# Reshaping a Minibinder for Thiamine-Phosphate Synthase

Our target was thiamine-phosphate synthase from Bacilli.

Target sequence: MKDTLKLYFVCGTVDCSRKNILTVVEEALQAGITLFQFREKGFTALQGKEKIAMAKQLQILCKQYQVPFIIDDDIDLVELIDADGLHIGQNDLPVDEARRRLPDKIIGLSVSTMDEYQKSQLSVVDYIGIGPFNPTQSKADAKPAVGNRTTKAVREINQDIPIVAIGGITSDFVHDIIESGADGIAVISAISKANHIVDATRQLRYEVEKALVNRQKHSDVIK

Starting binder: GYTRFELLLRKMENYPDYYKDEKEVLALKDYIEENADKMSNDEYIAKVEKFEDMFEKVYDKAEQ

This is the structural model for those sequences.
């Protein structure tokens, strides 16, 4: 799971500017994202049959690049189209209920604080998303920024749980995020609103890979 | 698939009575359509975000 979290692209139709979401996601896939989440929220979000049709098209694209296809919140849609997994927040369906319905799927959970970490049934999830790292406008419901604090706190007591950092992340933060114990980064606008989606995605992927190598070398010297 | 601006235009077309007399919304729509190729990416994003905010306020008012 940790290798899958390296560059996690989160996108809905509302996050795309000049290019439509299918073009944006195909360019991001070509450039080396490792995981994709369809997060379709907002005033102009697709609903009903149009949401299902878009999800199926994105699923086909992700399959062509062997990238897992995750759906945000909508467990019925995961079941309907046989998506690879589900990502949910603290106020959504309980994770144990999600695991009972999806015994063999990827399940991710948003965790912002150590209180949420300690209260959550993390034995049934495949990864946690910790954020927001910075203030962000990509999510209307964003919580106060936590920087690297929660990731560091979790890593003091759990070295094994897969962690992806999310929220207002640009390439200049990647080194410190990975050094703090995250296994990857999740981004929305850093890719979806980039002037050159392929170049922006490749740069982010390069920074993650470089930081992971440096972290491993540092860990080997100290141990 | 659709851009964010195209999704707003589709929604506008489904509610013609909400927007037919909204001069500021229609002027910004026309400005974006006419000038998209001349704007930087950041300018385009900002204009579309402004358009969505104005569009949504009109929509919410009409739904009341």
């Amino acid at each position: 799971m940790k290798d899958t979290l390296k560059l996690y692209f989160v996108c809905g139709t509302v996050d795309c500017s000049r290019k439509n979401i299918l073009t944006v996601v195909e360019e991001a896939l070509q450039a080396g994202i490792t995981l994709f989440q369809f997060r379709e929220k907002g005033f102009t979000a697709l609903q009903g049959k149009e949401k299902i049709a878009m999800a199926k098209q994105l699923q086909i694209l992700c399959k062509q690049y062997q990238v897992p296809f995750i759906i945000d919140d909508d467990i019925d849609l995961v079941e309907l189209i046989d998506a690879d997994g589900l990502h949910i927040g603290q106020n959504d369906l309980p994770v144990d209920e999600a695991r009972r319905r999806l015994p063999d799927k990827i399940i991710g959970l948003s965790v912002s604080t150590m209180d949420e970490y300690q209260k959550s049934q993390l034995s049934v999830v495949d990864y946690i998303g910790i954020g927001p790292f910075n203030p962000t406008q990509s999510k209307a419901d964003a919580k106060p920024a936590v920087g690297n604090r929660t990731t560091k706190a979790v890593r003091e007591i759990n070295q094994d749980i897969p962690i992806v950092a999310i929220g207002g992340i640009t390439s200049d933060f990647v080194h410190d995020i990975i050094e703090s114990g995250a296994d990857g980064i999740a981004v929305i606008s850093a890719i979806s609103k980039a002037n050159h989606i392929v170049d922006a995605t490749r740069q982010l992927r390069y920074e993650v890979e470089k930081a992971l190598v440096n972290r491993q070398k540092h860990s080997d010297v100290i141990k | 698939g659709y851009t964010r601006f195209e999704l707003l235009l589709r929604k506008m077309e489904n509610y013609p009575d909400y927007y037919k007399d909204e001069k500021e919304v229609l002027a910004l729509k026309d400005y974006i359509e006419e000038n998209a190729d001349k704007m930087s990416n950041d300018e385009y994003i900002a204009k579309v975000e402004k358009f969505e905010d104005m569009f949504e306020k009109v929509y919410d008012k009409a739904e009341q």

Every structure and binding outcome here came from computation, and none was measured.

## 1. E49D

We began in the binder's third helix with E49D, and computed binding went up. Glu49 had formed a salt bridge with the target's Lys193, whereas the shorter aspartate had no steady partner in this model. Meanwhile, binder Arg4 gained packing and a hydrogen bond with target Val14, so the benefit may have been indirect. This variant became our baseline.

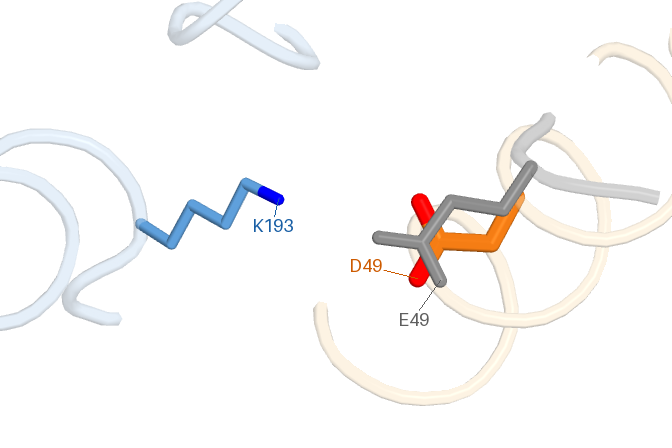
E49D beside target Lys193, with the old side chain in gray, the new one in orange and the target in blue. Throughout, dashed lines are the polar contacts of just the one model drawn; the text counts only contacts that most of the models share.

## 2. L8N

The swap L8N, in the first helix, was predicted to diminish binding sharply. Leu8 had rested against the target's Phe43 and Thr44, and with asparagine the binder could not be placed reliably. A small polar amide was probably a poor substitute for a greasy side chain beside an aromatic ring.

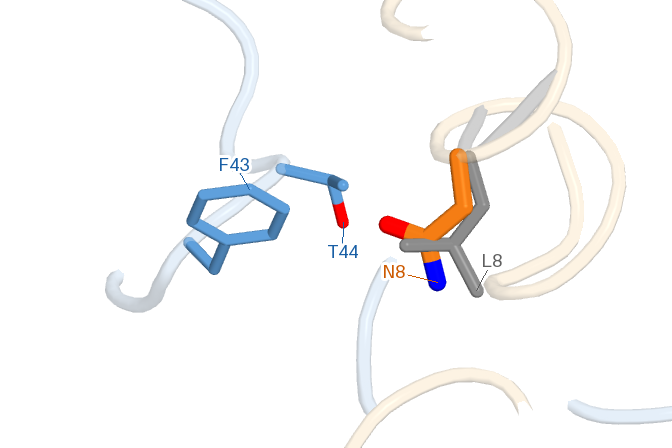
L8N laid onto the earlier pose, with target Phe43 and Thr44.

## 3. K11L

One helical turn along, K11L sent computed binding far down. Lys11 had also leaned on target Phe43, and the variant had no convincing bound arrangement. Why would leucine not do? Perhaps this spot needed lysine's long, flexible chain and polar tip.

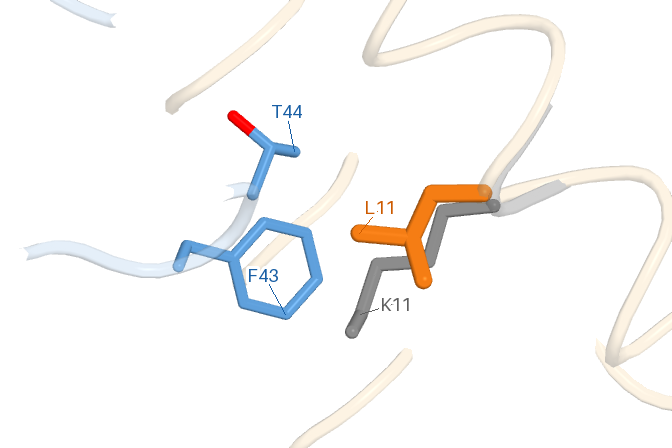
K11L superimposed on the earlier pose, near target Phe43 and Thr44.

## 4. G1D

At the binder's amino terminus, G1D left computed binding about level. Gly1 had only grazed the target's Asn20, Leu22 and Met54, and aspartate just brushed Asn20. Binder Tyr2 picked up contacts while Ser40 and Ile45 lost some, possibly an even trade. The baseline kept its glycine.

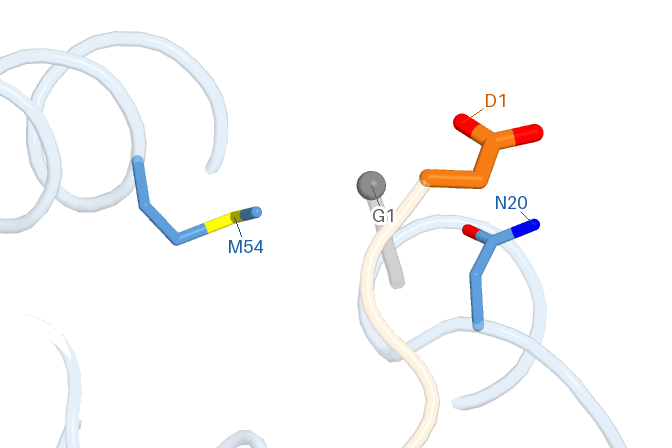
G1D with target Asn20 and Met54.

## 5. R4H

Our next step, R4H in the first helix, was predicted to boost binding greatly. Arg4 had packed against target Val14 and hydrogen-bonded with the backbone at Val14 and Cys16, but it also held a positive charge near the target's Lys193. Histidine retained only the Val14 packing, while binder Tyr2 and Thr3 settled against target Met54 and Lys19, respectively.

Histidine is smaller and mostly neutral, so relief from repulsion plausibly outweighed the lost hydrogen bonds. His4 joined Asp49 in the baseline.

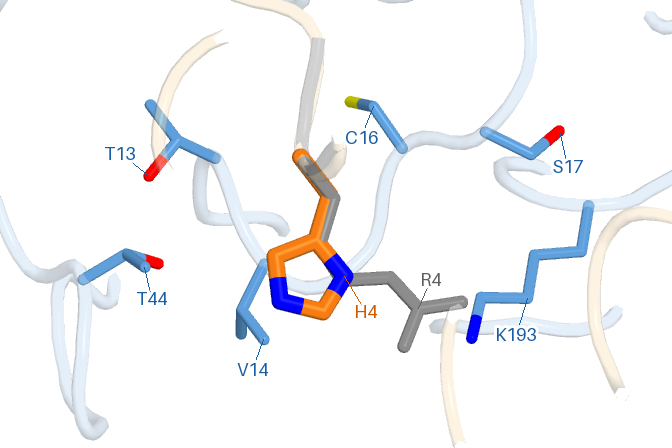
R4H among target residues including Val14, Cys16 and Lys193.

## 6. E56D

Computed binding went down steeply with E56D, in the third helix. Glu56 had lain against target Phe43, and the variant's placement was uncertain. Notice that the charge stayed the same. Shortening the chain may have removed packing surface and drawn the carboxylate too near the ring.

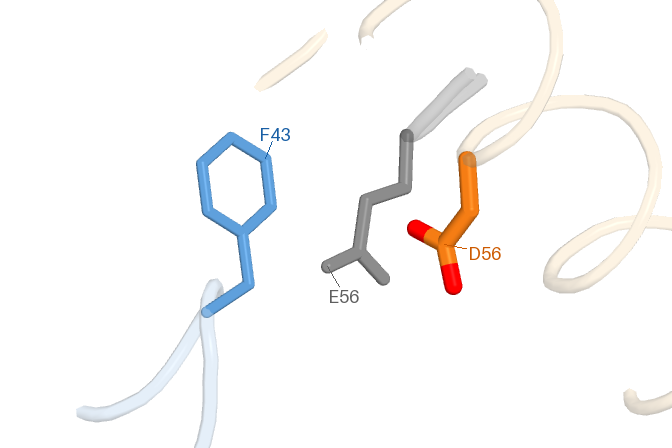
E56D overlaid on the earlier pose, beside target Phe43.

## 7. M39D

With M39D, in the loop before the third helix, the design was predicted to bind far more weakly. The backbone of Met39 had hydrogen-bonded to target Arg18, and aspartate made no lasting contact. Binder Ala36 also lost its bond to Arg18, and Asn41 its bonds to target Lys193 and Asn195.

You might expect an acid to suit a nearby arginine, but this grip ran through the backbone, which the swap probably shifted. New contacts at binder Tyr2 and His4 did not compensate.

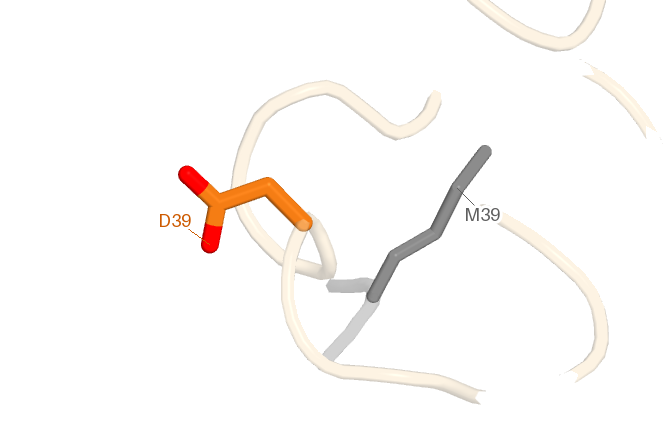
M39D with the old binder laid onto the new pose and no target residue close enough to draw.

## 8. Y59M

Late in the third helix, Y59M was predicted to diminish binding severely. Both tyrosine and methionine touched target Phe43, so the contacts alone did not explain the drop. One possibility is that ring-against-ring packing mattered here.

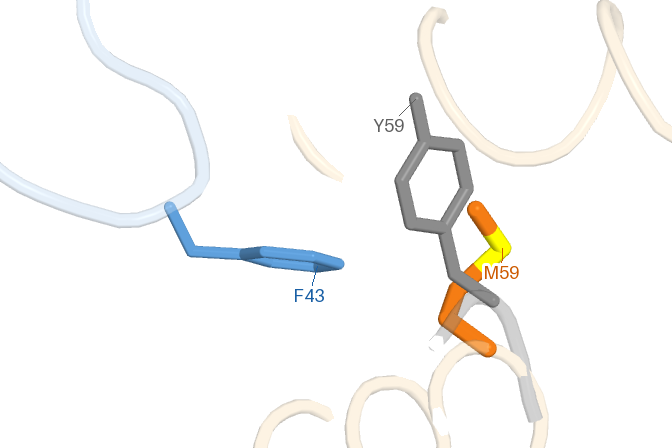
Y59M next to target Phe43.

## 9. E52W

In the same helix, E52W lowered computed binding. Glu52 had scarcely reached the target's Val14 and Phe43. Tryptophan pressed against Val14, and binder His4 and Asn41 gained packing too. Added contact evidently was not enough, and the bulk or lost charge may have carried a cost.

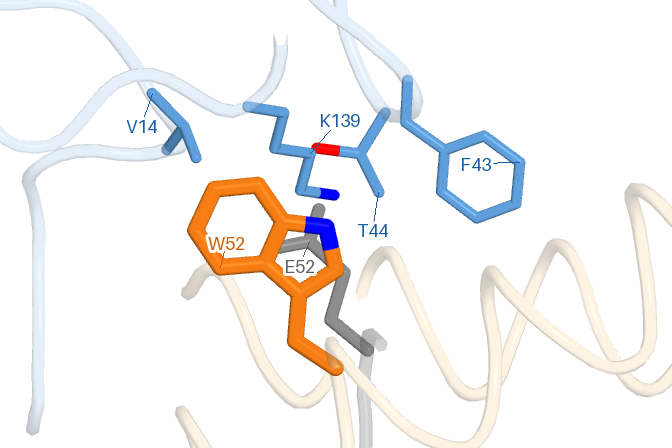
E52W with target Val14, Phe43, Thr44 and Lys139.

## 10. E56G

This step returned to position 56 with E56G, and computed binding went down. Glycine had no side chain to offer target Phe43. Binder Leu8 also came away from that ring, and Tyr2 from target Met54. The penalty was milder than with aspartate, suggesting that a misplaced charge cost more than an empty space.

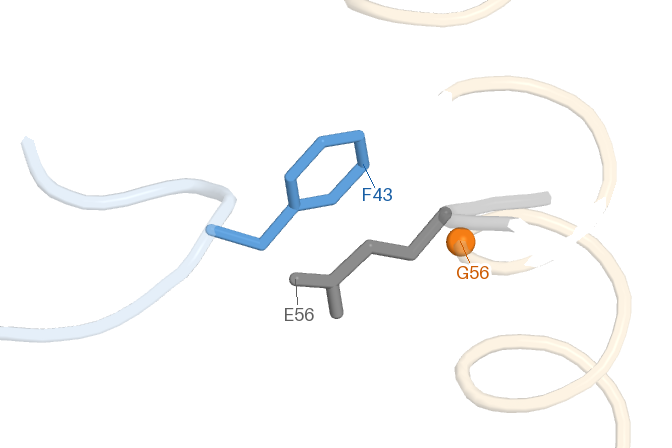
E56G beside target Phe43.

## 11. L8Y

Back in the first helix, the L8Y variant was predicted to bind more weakly. Like leucine, tyrosine covered the target's Phe43 and Thr44. Binder His4 and Asn41 gained contacts, but Lys11 lost a hydrogen bond to the Phe43 backbone, and Tyr2 left target Met54. The ring seemed to supply packing that asparagine could not, while perhaps crowding its neighbors.

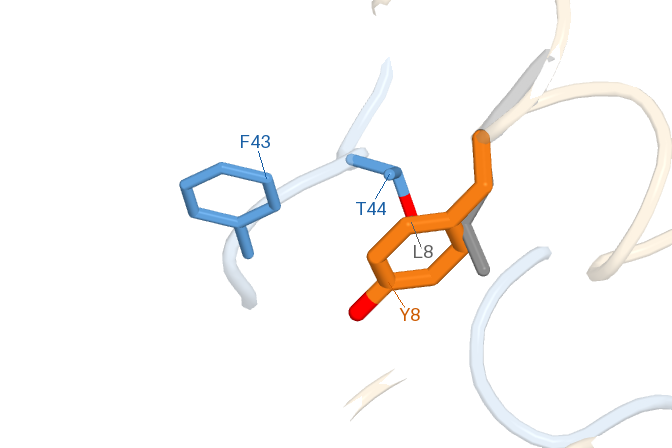
L8Y with target Phe43 and Thr44.

## 12. Y59L

A large fall in computed binding followed Y59L. Where Tyr59 had met target Phe43, leucine left us without a trustworthy model of the complex. Neither methionine nor leucine had matched tyrosine, which suggested that hydrophobicity alone was insufficient.

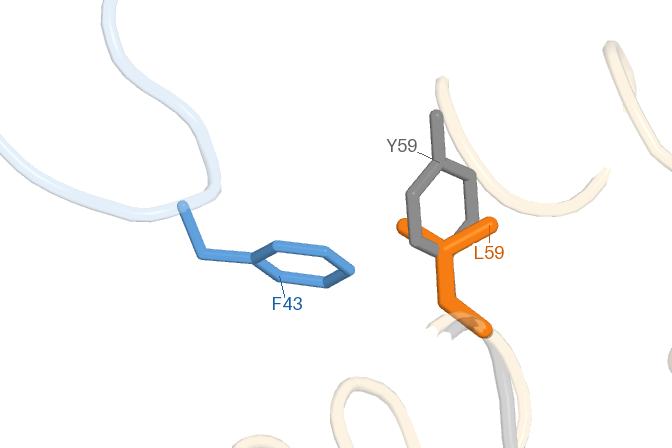
Y59L placed onto the earlier pose, with target Phe43.

## 13. H4W

The swap H4W was predicted to diminish binding markedly. His4 had nestled against target Val14, and tryptophan yielded no dependable pose. Since histidine also outperformed arginine, this site may have had room only for a modest side chain.

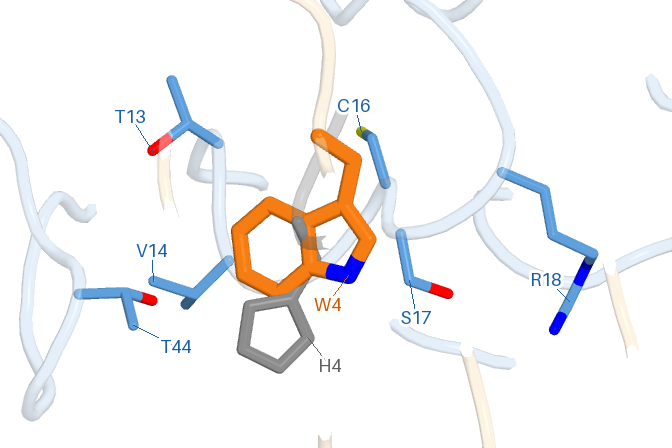
H4W amid target residues including Thr13, Val14, Cys16 and Thr44.

## 14. F55M

With F55M, in the third helix, the design was predicted to bind more tightly. Methionine preserved phenylalanine's contact with target Phe43, although binder Tyr2 lost its packing with target Met54, and Tyr44 with target Ser17. Those changes gave no clear reason for the gain, but a flexible chain may have fitted better among the residues around Phe43. Met55 entered the baseline.

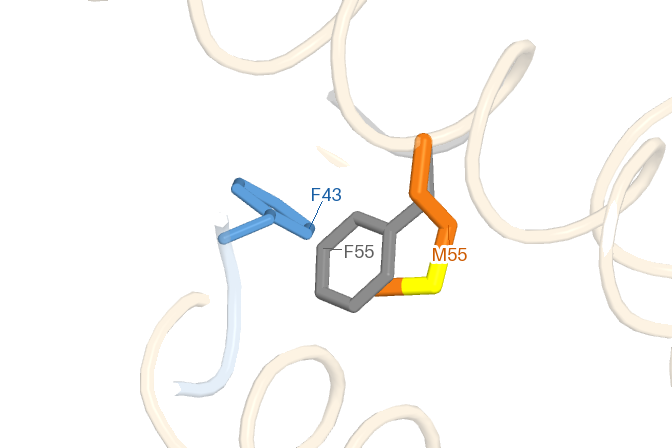
F55M alongside target Phe43.

## 15. L7I

Computed binding dropped heavily with L7I, in the first helix. Both isomers sat against the target's Thr13 and Thr44. However, binder Arg10 lost its salt bridge to target Glu50, and binder Glu52 its packing with target Phe43. Isoleucine branches closer to the backbone, which may have nudged the helix out of position.

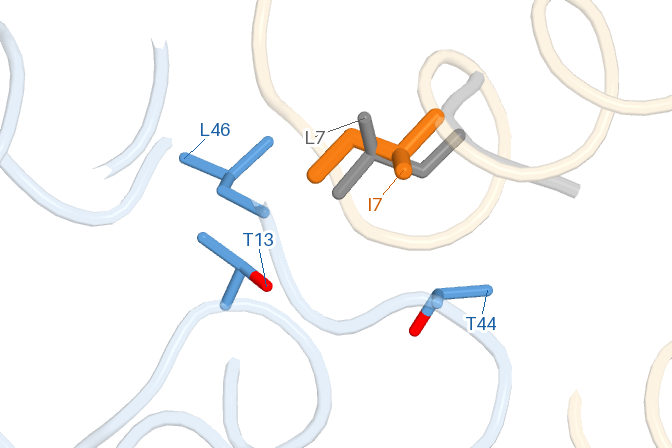
L7I with target Thr13, Thr44 and Leu46.

## What the target asked of a binder

The best design carried E49D, R4H and F55M, and was predicted to bind far more tightly than the start, with a confidently modelled interface.

Final binder: GYTHFELLLRKMENYPDYYKDEKEVLALKDYIEENADKMSNDEYIAKVDKFEDMMEKVYDKAEQ

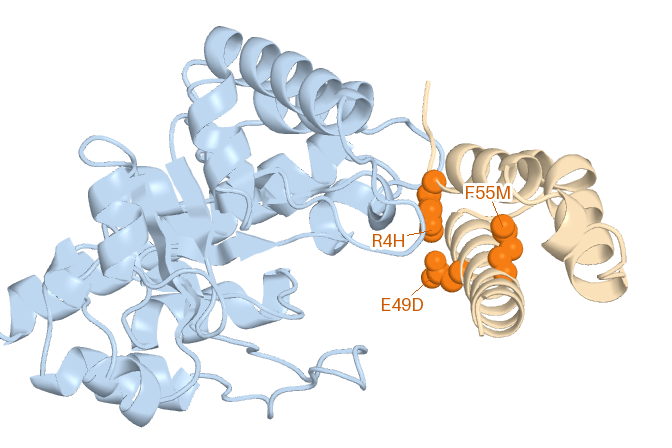
The whole final complex, with the target in pale blue, the binder in pale orange and the changed side chains as orange spheres.

So what did the predictions favor? Above all, they favored a close fit around target Phe43, supplied by binder Leu8, Lys11, Glu52, Met55, Glu56 and Tyr59. That meant a medium hydrophobic side chain at 8, a flexible one at 55, long charged ones at 11, 52 and 56, and an aromatic ring at 59. Nearby, they preferred a compact, mostly neutral His4 against target Val14, and Leu7 against target Thr13 and Thr44.

Polar contacts completed the final model. The binder's backbone at Ala36 and Met39 held target Arg18, and Asn41 bonded to target Lys193 and Asn195. Binder Arg10 paired with target Glu50, and Asp49 now formed a salt bridge with Lys193.

The predictions argued against bulky rings at binder positions 4, 8 and 52, aspartate at 39 or 56, and assuming that a conservative swap such as L7I would be harmless.